Designing a minibinder against an Alicyclobacillus flagellar operon protein

The target is a flagellar operon protein of the TIGR03826 family from Alicyclobacillus, and the sequence used may cover just one domain.

Target sequence: MPFANCRRCGRLFNRVGRDICPACVAEEERAFIKVRDHLRQHPNVTITELAEATGVDAGIILEMIRDGRLVVRGYPNMFYPCERCGQPVQQGRYCARCADELSQELRRASQTLSDRVRGTRGHGYFISGQGTGQGPNE

The starting binder has 69 residues and meets the target with two helices.

Starting binder: SEELSPEELERLKERRLERLERARRNMQRYMKRRARRGRGSPGWKKRRRAYDRFFDRQFKDAERKIRAL

Co-folded model of the target and the binder:
């Protein structure tokens, strides 16, 4: 029976899967329901206005959006910052420009690693037949 | 359901502005705490400034809407 301290409130509880206790899970659920229902009834609000109307801190609402729990795609004023550049987005972690730049950076880094492996002092692919076998020898 | 008197309406507007300012301070405090607990990477500083600018604009827009009532 694994006991753990709730990450949110600090109380000891019997941890089954989550790192927060059932009471804190219930509080999160109530906050989410208030936020979701208000947004559905008032689709033109911003995150700041939603926080004021529901009493749920804007930072908590932001975490709901970034965790994918609150879907805001299609709401005309529900924007949050790109994690790289801060430009407004409605989905994902990055704006299109930053996503493209990150993809290119990853591709270049992968290419550089491949080139480095392939370009070692010429031993790996010219003369050595050792790279084919998996025998422990030579 | 009950109608607000003009005085009650004005107090509500003042409370909304005070609540908005308190939410602004709480967001700044939350971001400061998160930065202290998170990674100390240089990217976190840049992201924090971007978040601050974004939400400062939203708070200013909300204030403008309240004043326009």
């Amino acid at each position: 029976m694994p006991f753990a301290n709730c990450r949110r409130c600090g109380r000891l509880f019997n941890r089954v899967g989550r790192d927060i206790c059932p009471a804190c899970v219930a509080e999160e659920e109530r906050a989410f329901i208030k936020v979701r229902d208000h947004l559905r009834q008032h689709p033109n609000v911003t995150i700041t206005e939603l926080a004021e109307a529901t009493g749920v801190d804007a930072g908590i609402i932001l975490e709901m959006i970034r965790d994918g729990r609150l879907v805001v795609r299609g709401y005309p004023n529900m924007f949050y910052p790109c994690e790289r550049c801060g430009q407004p987005v409605q989905q994902g972690r990055y704006c299109a420009r930053c996503a493209d730049e990150l993809s290119q950076e990853l591709r270049r880094a992968s290419q550089t690693l491949s080139d480095r492996v392939r370009g070692t002092r010429g031993h790996g692919y010219f003369i050595s037949g050792q790279g084919t076998g998996q025998g422990p020898n030579e | 359901s009950e109608e607000l008197s003009p005085e009650e309406l004005e107090r509500l507007k003042e409370r909304r502005l005070e609540r908005l300012e308190r939410a602004r301070r709480n967001m700044q405090r939350y971001m400061k705490r998160r930065a202290r607990r998170g990674r100390g990477s240089p990217g976190w500083k840049k992201r924090r400034r971007a978040y601050d600018r974004f939400f400062d604009r939203q708070f200013k827009d909300a204030e403008r809407k309240i004043r326009a009532l």

The site spans a helical region of the target, roughly T46 to R66, and a stretch of strands and loops from F79 to P88. All structures and binding outcomes here are computer predictions, not measurements. Each mutant is made from the current lead, the best design so far, and compared with it. Mutations always refer to the binder.

Problem: Is predicted binding worse or better with L20E?

Solution: Far worse. L20, in helix 1, only grazes target T48, and with glutamate the model finds no reliable pose. A negative charge near target E49 and E52 may be unwelcome.

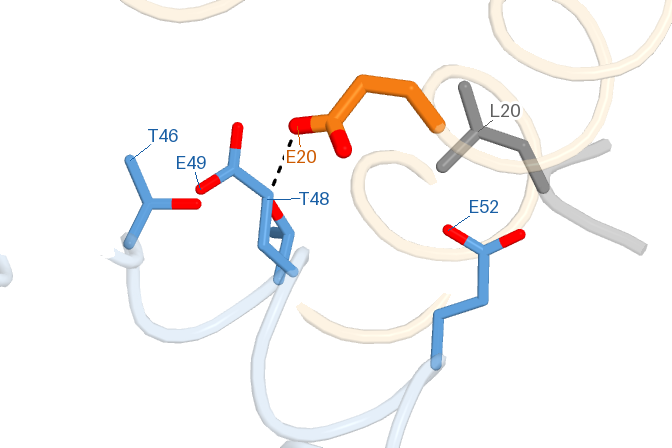
L20E near target T46, T48, E49 and E52, with the old side chain gray, the new one orange and target residues blue. The close-ups each come from a single predicted structure, whose polar contacts are dashed; a bond that most other predictions lack is treated as absent in the text.

Problem: Does Y51F+F55W hurt or help predicted binding?

Solution: It helps. Both original helix 2 residues rest on target P81. F51 keeps that contact and adds target G86, while the larger W55 also reaches target I47, L62 and Y80. Fuller coverage of a hydrophobic patch probably explains the gain, though neither mutation can take sole credit. This becomes the current lead.

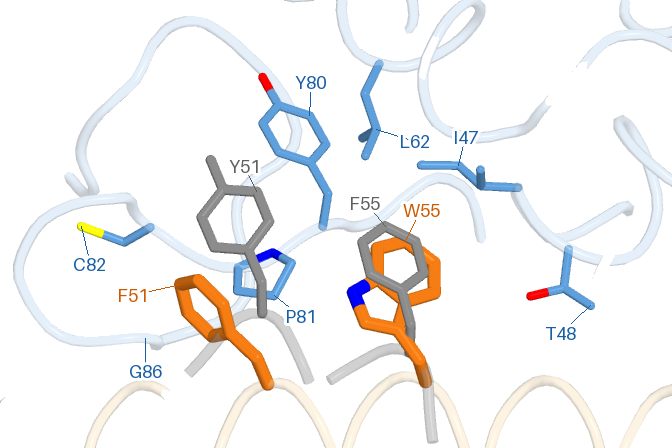
Y51F+F55W with target I47, L62, Y80, P81 and G86.

Problem: Is the binder predicted to bind better with W55R?

Solution: No, far worse. No dependable pose remains. Arginine puts a charge where tryptophan's ring covers target I47, L62, Y80 and P81, which suggests that this patch needs a nonpolar partner.

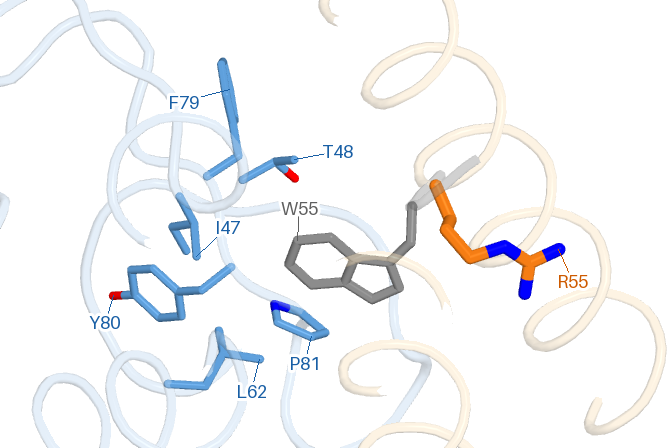
W55R with target I47, L62, Y80 and P81.

Problem: Is modelled binding worse or better with R16M?

Solution: Far worse. R16, in helix 1, forms a salt bridge with target E52. Methionine cannot, and the binder adopts a different pose with M16 against target R84. The charge pair may help fix the binder's orientation.

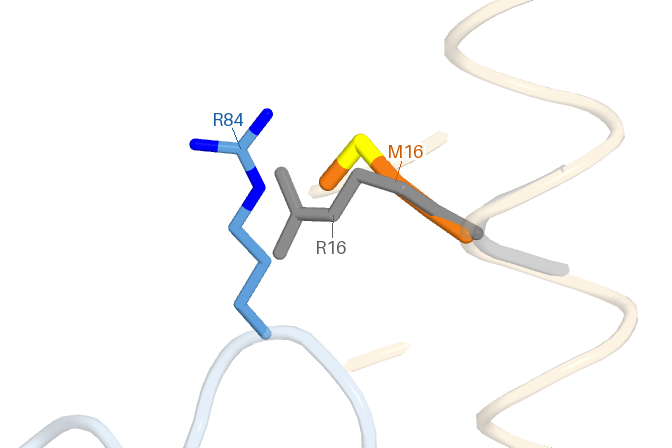
R16M near target R84, with the old binder laid onto the new pose.

Problem: Does Y30M+K65V hurt or help expected binding?

Solution: It hurts badly, leaving no reliable pose. In the current lead, Y30 lies against target G59 and L62 and hydrogen-bonds to target R66, while K65 pairs with target E49. Neither replacement can supply those polar interactions, and either loss could matter.

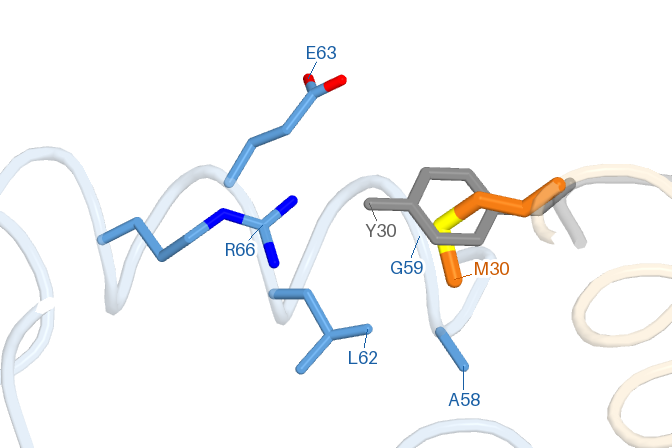
Y30M near target G59, L62 and R66, with the mutant laid onto the earlier pose.

Problem: Does the model expect better binding with R16K+F59L?

Solution: No, far worse. Lysine keeps the salt bridge to target E52, and leucine still sits on target T48. Elsewhere, binder R19 loses its hydrogen bond to the target E52 backbone, binder F51 leaves target G86, and binder R34 nears the like-charged target R93. These shifts may contribute, but the contacts at the mutated positions do not explain the drop.

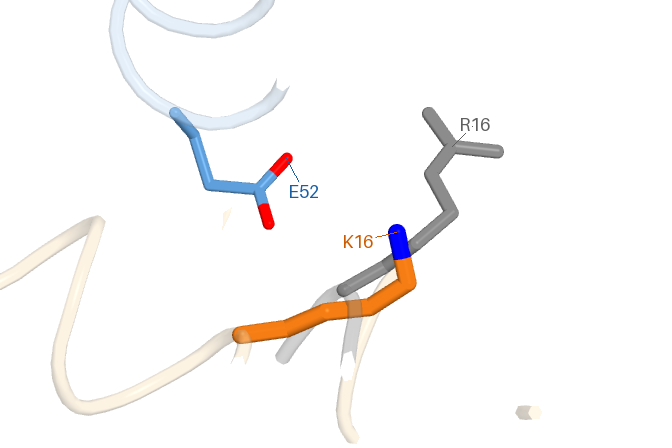
R16K beside target E52.

Problem: Is predicted binding worse or better with A62P?

Solution: Far worse. Binder A62 only brushes target T48 and E49, yet proline leaves the model unable to place the binder confidently. Proline lacks the backbone hydrogen that a helix needs, so it probably distorts helix 2.

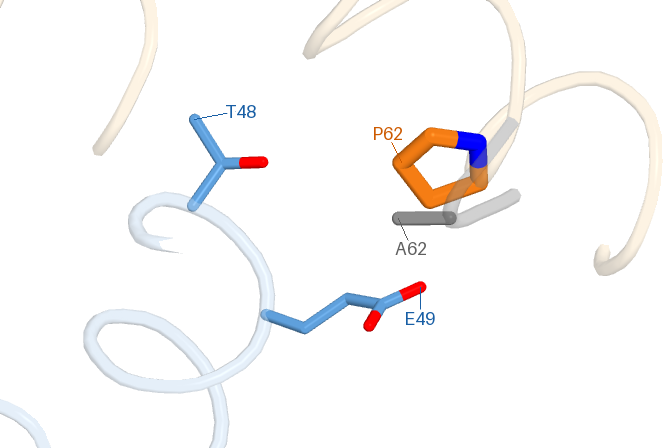
A62P beside target T48 and E49.

Problem: Does A23L hurt or help modelled binding?

Solution: It helps. The small alanine in helix 1 hardly reaches target A51 and E52. Leucine settles against both and extends to target D57, apparently filling spare room. The current lead now includes A23L.

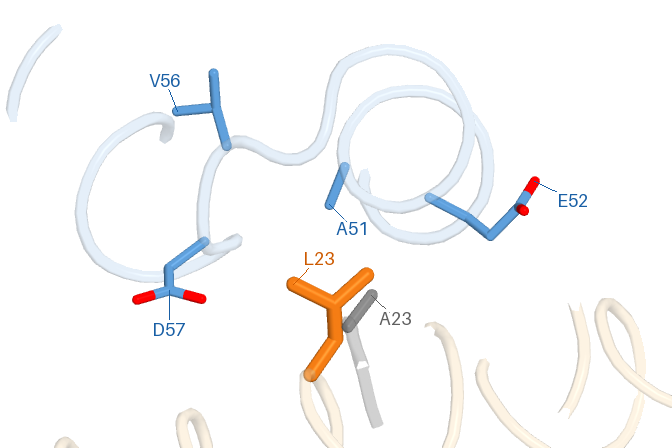
A23L with target A51, E52 and D57.

Problem: Is the binder expected to bind better with N26Q+F54M?

Solution: No, far worse, with no convincing pose. N26 hydrogen-bonds to target D57, and F54 nestles against target F79, Y80, P81 and P88. The longer glutamine may misplace the hydrogen bond, or methionine may be a poor substitute for a flat ring among aromatics and prolines.

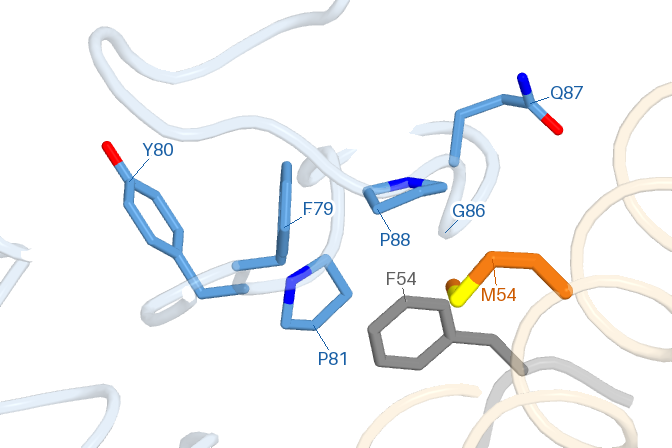
F54M with target F79, Y80, P81 and P88.

Problem: Is computed binding worse or better with G38E+F51Y+F59V+I66L?

Solution: Far worse, and the pose becomes uncertain. G38 has no stable target contact, but F51 lies on target P81 and G86, F59 on target T48, and I66 on target E52. Reshaping these hydrophobic side chains together may spoil the fit, though no single cause can be identified.

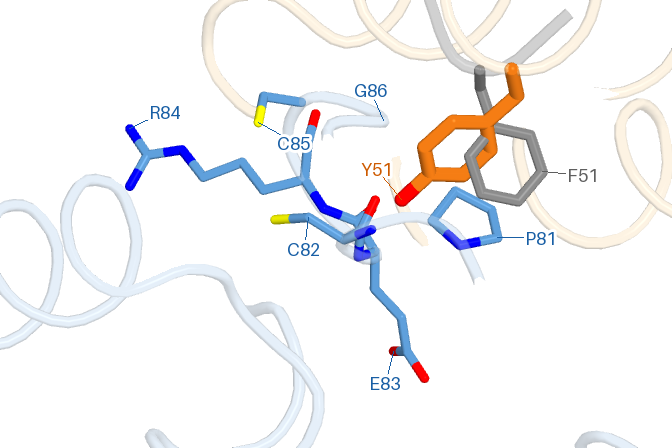
F51Y near target P81 and G86, with the mutant laid onto the earlier pose.

Problem: Does R19L+Y30Q hurt or help predicted binding?

Solution: It hurts. L19 still touches target E52 but gives up arginine's salt bridge and hydrogen bond. Q30 only skims target G59 and E63, where tyrosine lay against target G59 and L62 and hydrogen-bonded to target E63 and R66. Binder W55 picks up target A58, but that seems too little to offset the losses.

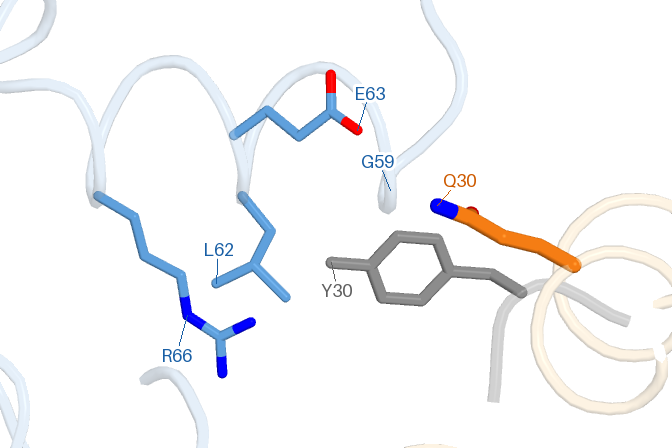
Y30Q with target G59, L62, E63 and R66.

Problem: Does the model expect better binding with L23S+M27E+R34L+F51Q?

Solution: No, far worse. Serine keeps only a faint touch on target A51, E27 loses methionine's contact with target A58, and Q51 retains target P81 but not G86. L34 escapes the like charges of target R66 and R93 but forfeits salt bridges to target E63 and E83. The cost probably reflects lost hydrophobic packing, lost charge pairing or both.

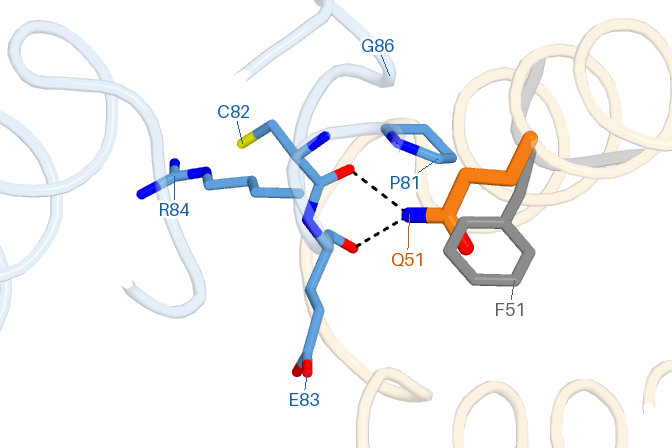
F51Q with target P81, E83 and G86.

Problem: Is modelled binding worse or better with E18A+D52K+Q58A+A62N?

Solution: Better. Binder N62 hydrogen-bonds to target T48 and E52 and rests on target E49, where alanine hardly made contact. Binder A58 gives up glutamine's contacts but hydrogen-bonds to target T48 through its own backbone. Binder positions 18 and 52 have no lasting target contact before or after, though removing their acids may suit this acidic site.

Elsewhere, binder A50 gains target C85 and W55 gains target T48 and A58, while R19 loses its salt bridge and L20 and L23 lose some packing. The new hydrogen bonds are a plausible source of the gain, but no mutation is tested alone. All four enter the current lead.

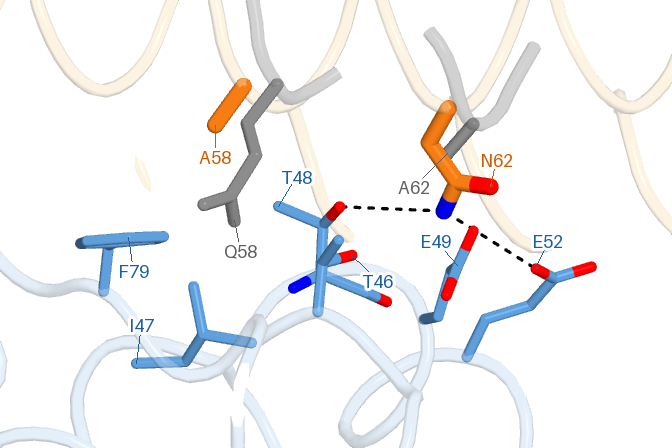
Q58A+A62N with target T46, T48, E49 and E52.

Problem: Does R16D+N26Y+F59Q+K65S hurt or help expected binding?

Solution: It hurts badly, and no reliable pose emerges. D16 brings a like charge to target E52, and S65 cannot form a salt bridge with target E49. A bulky tyrosine replaces the asparagine bonded to target D57, and glutamine replaces the ring on target T48. Any of these could contribute.

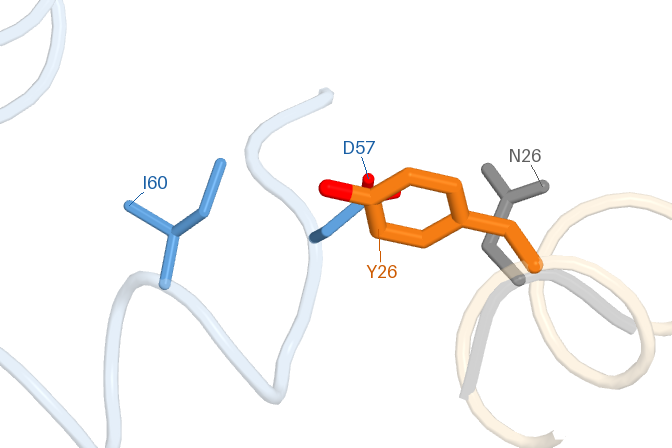
N26Y near target D57 and I60, with the mutant laid onto the earlier pose.

Problem: Is the binder predicted to bind better with A50V+F59L?

Solution: No, far worse, without a trustworthy pose. A50 sits against target C85, where valine may crowd the loop, and valine also suits helices less well. The loss of the F59 ring over target T48 could equally be responsible.

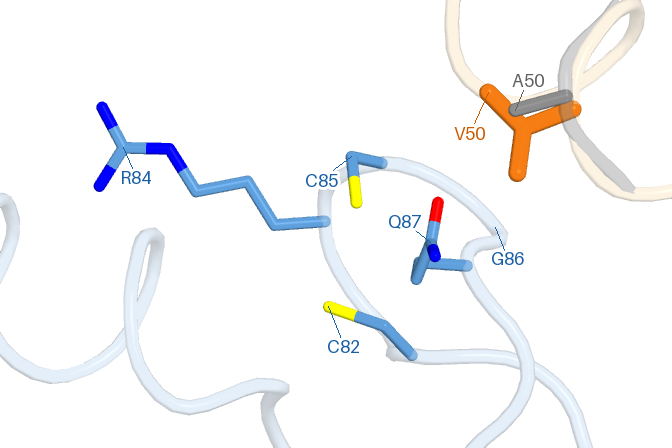
A50V near target R84, C85 and G86, with the mutant laid onto the earlier pose.

Problem: Is predicted binding worse or better with F59I?

Solution: Worse. Isoleucine scarcely reaches target T48, on which phenylalanine rests. Binder L23 picks up that contact, but binder Y30 loses its hydrogen bond to target E63. The shorter side chain seems to fill this space less well.

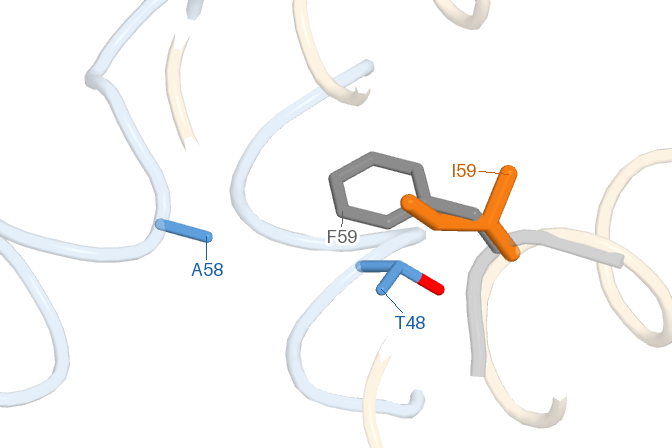
F59I with target T48 and A58.

Problem: Does F59L hurt or help modelled binding?

Solution: It hurts badly. Leucine still touches target T48, but binder A50 leaves target C85, and binder N62 loses hydrogen bonds to target T48 and E52. Binder R19 regains its salt bridge and Y30 its contact with target L62, evidently without compensating. The ring may help seat helix 2, and its loss could account for much of the damage in the earlier mutants carrying F59L.

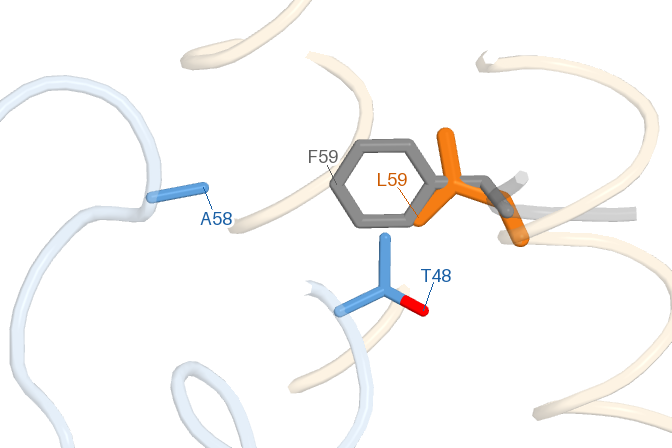
F59L with target T48 and A58.

Problem: Is the binder expected to bind better with R16Q+A50Y+F54M+K65Q?

Solution: No, far worse, with no dependable pose. The glutamines remove the charges that pair with target E52 and E49. Tyrosine adds bulk beside target C85, and methionine replaces the ring against target F79, Y80, P81 and P88. Their separate effects cannot be told apart.

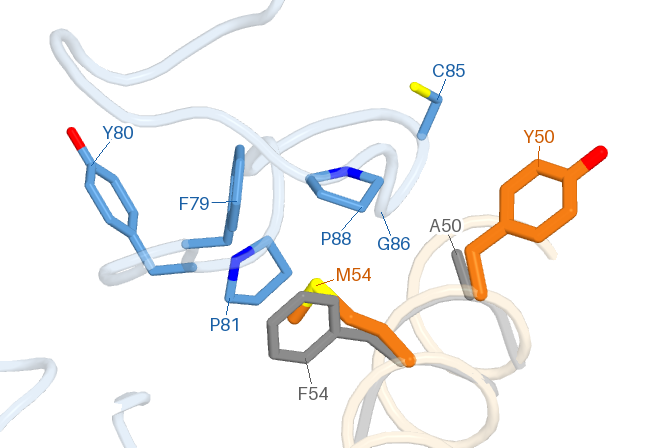
A50Y+F54M near target F79, Y80, P81, C85 and P88, with the mutant laid onto the earlier pose.

Problem: Is computed binding worse or better with F51L+F54P?

Solution: Far worse, and the model cannot settle on a pose. F51 now lies on target P81 and E83, with F54 beside it on the target's aromatic and proline patch. Both rings disappear, and proline probably disrupts helix 2 as well.

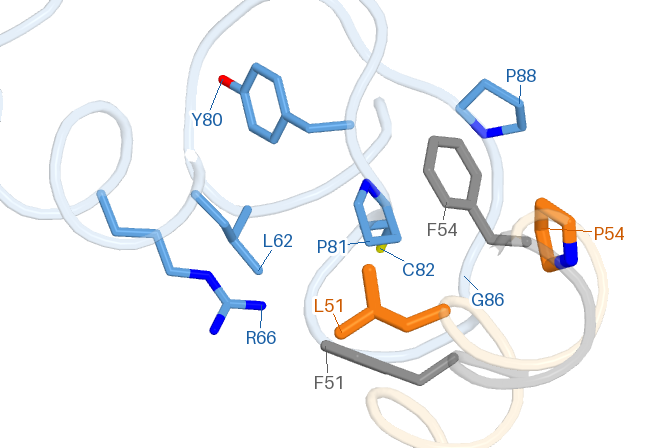
F51L+F54P near target Y80, P81 and P88, with the mutant laid onto the earlier pose.

The best design overall carries E18A+A23L+Y51F+D52K+F55W+Q58A+A62N. It is predicted to bind far better than the starting binder, and its modelled interface is confident.

Final binder: SEELSPEELERLKERRLARLERLRRNMQRYMKRRARRGRGSPGWKKRRRAFKRFWDRAFKDNERKIRAL

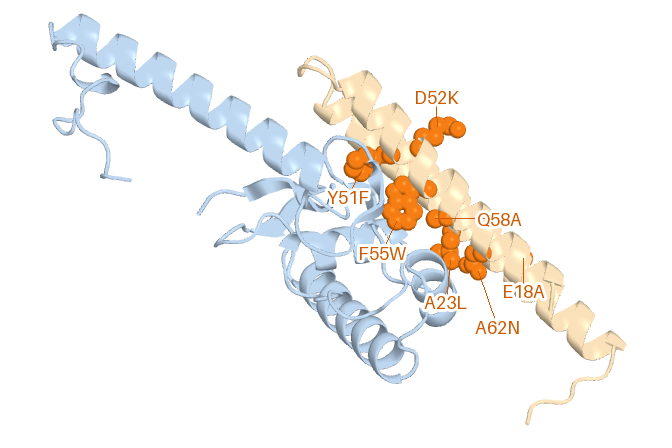
The final complex, with the target pale blue, the binder pale orange and side chains that differ from the start as orange spheres.

For this target, the predictions favor an aromatic face on helix 2: F51 and F54 around target P81, W55 across target I47, T48, A58 and P81, and F59 on target T48. In helix 1, they favor a hydrophobic side chain such as leucine at position 23, against target A51 and E52. The clearest evidence is for binder positions 23, 55 and 59, each tested alone.

Around that core, the predictions favor partners for the target's acids, especially binder R16 opposite target E52. Mutants with several changes give less direct support for binder K65 at target E49, N26 at target D57, Y30 and R34 at target E63, and N62 at target T48 and E52. Small alanines at binder positions 50 and 58 fit the best design too.

The changes to avoid, on these predictions, are a negative charge at binder position 20, arginine at 55, loss of the positive charge at 16, proline within helix 2, and even a seemingly mild swap of F59 for leucine or isoleucine.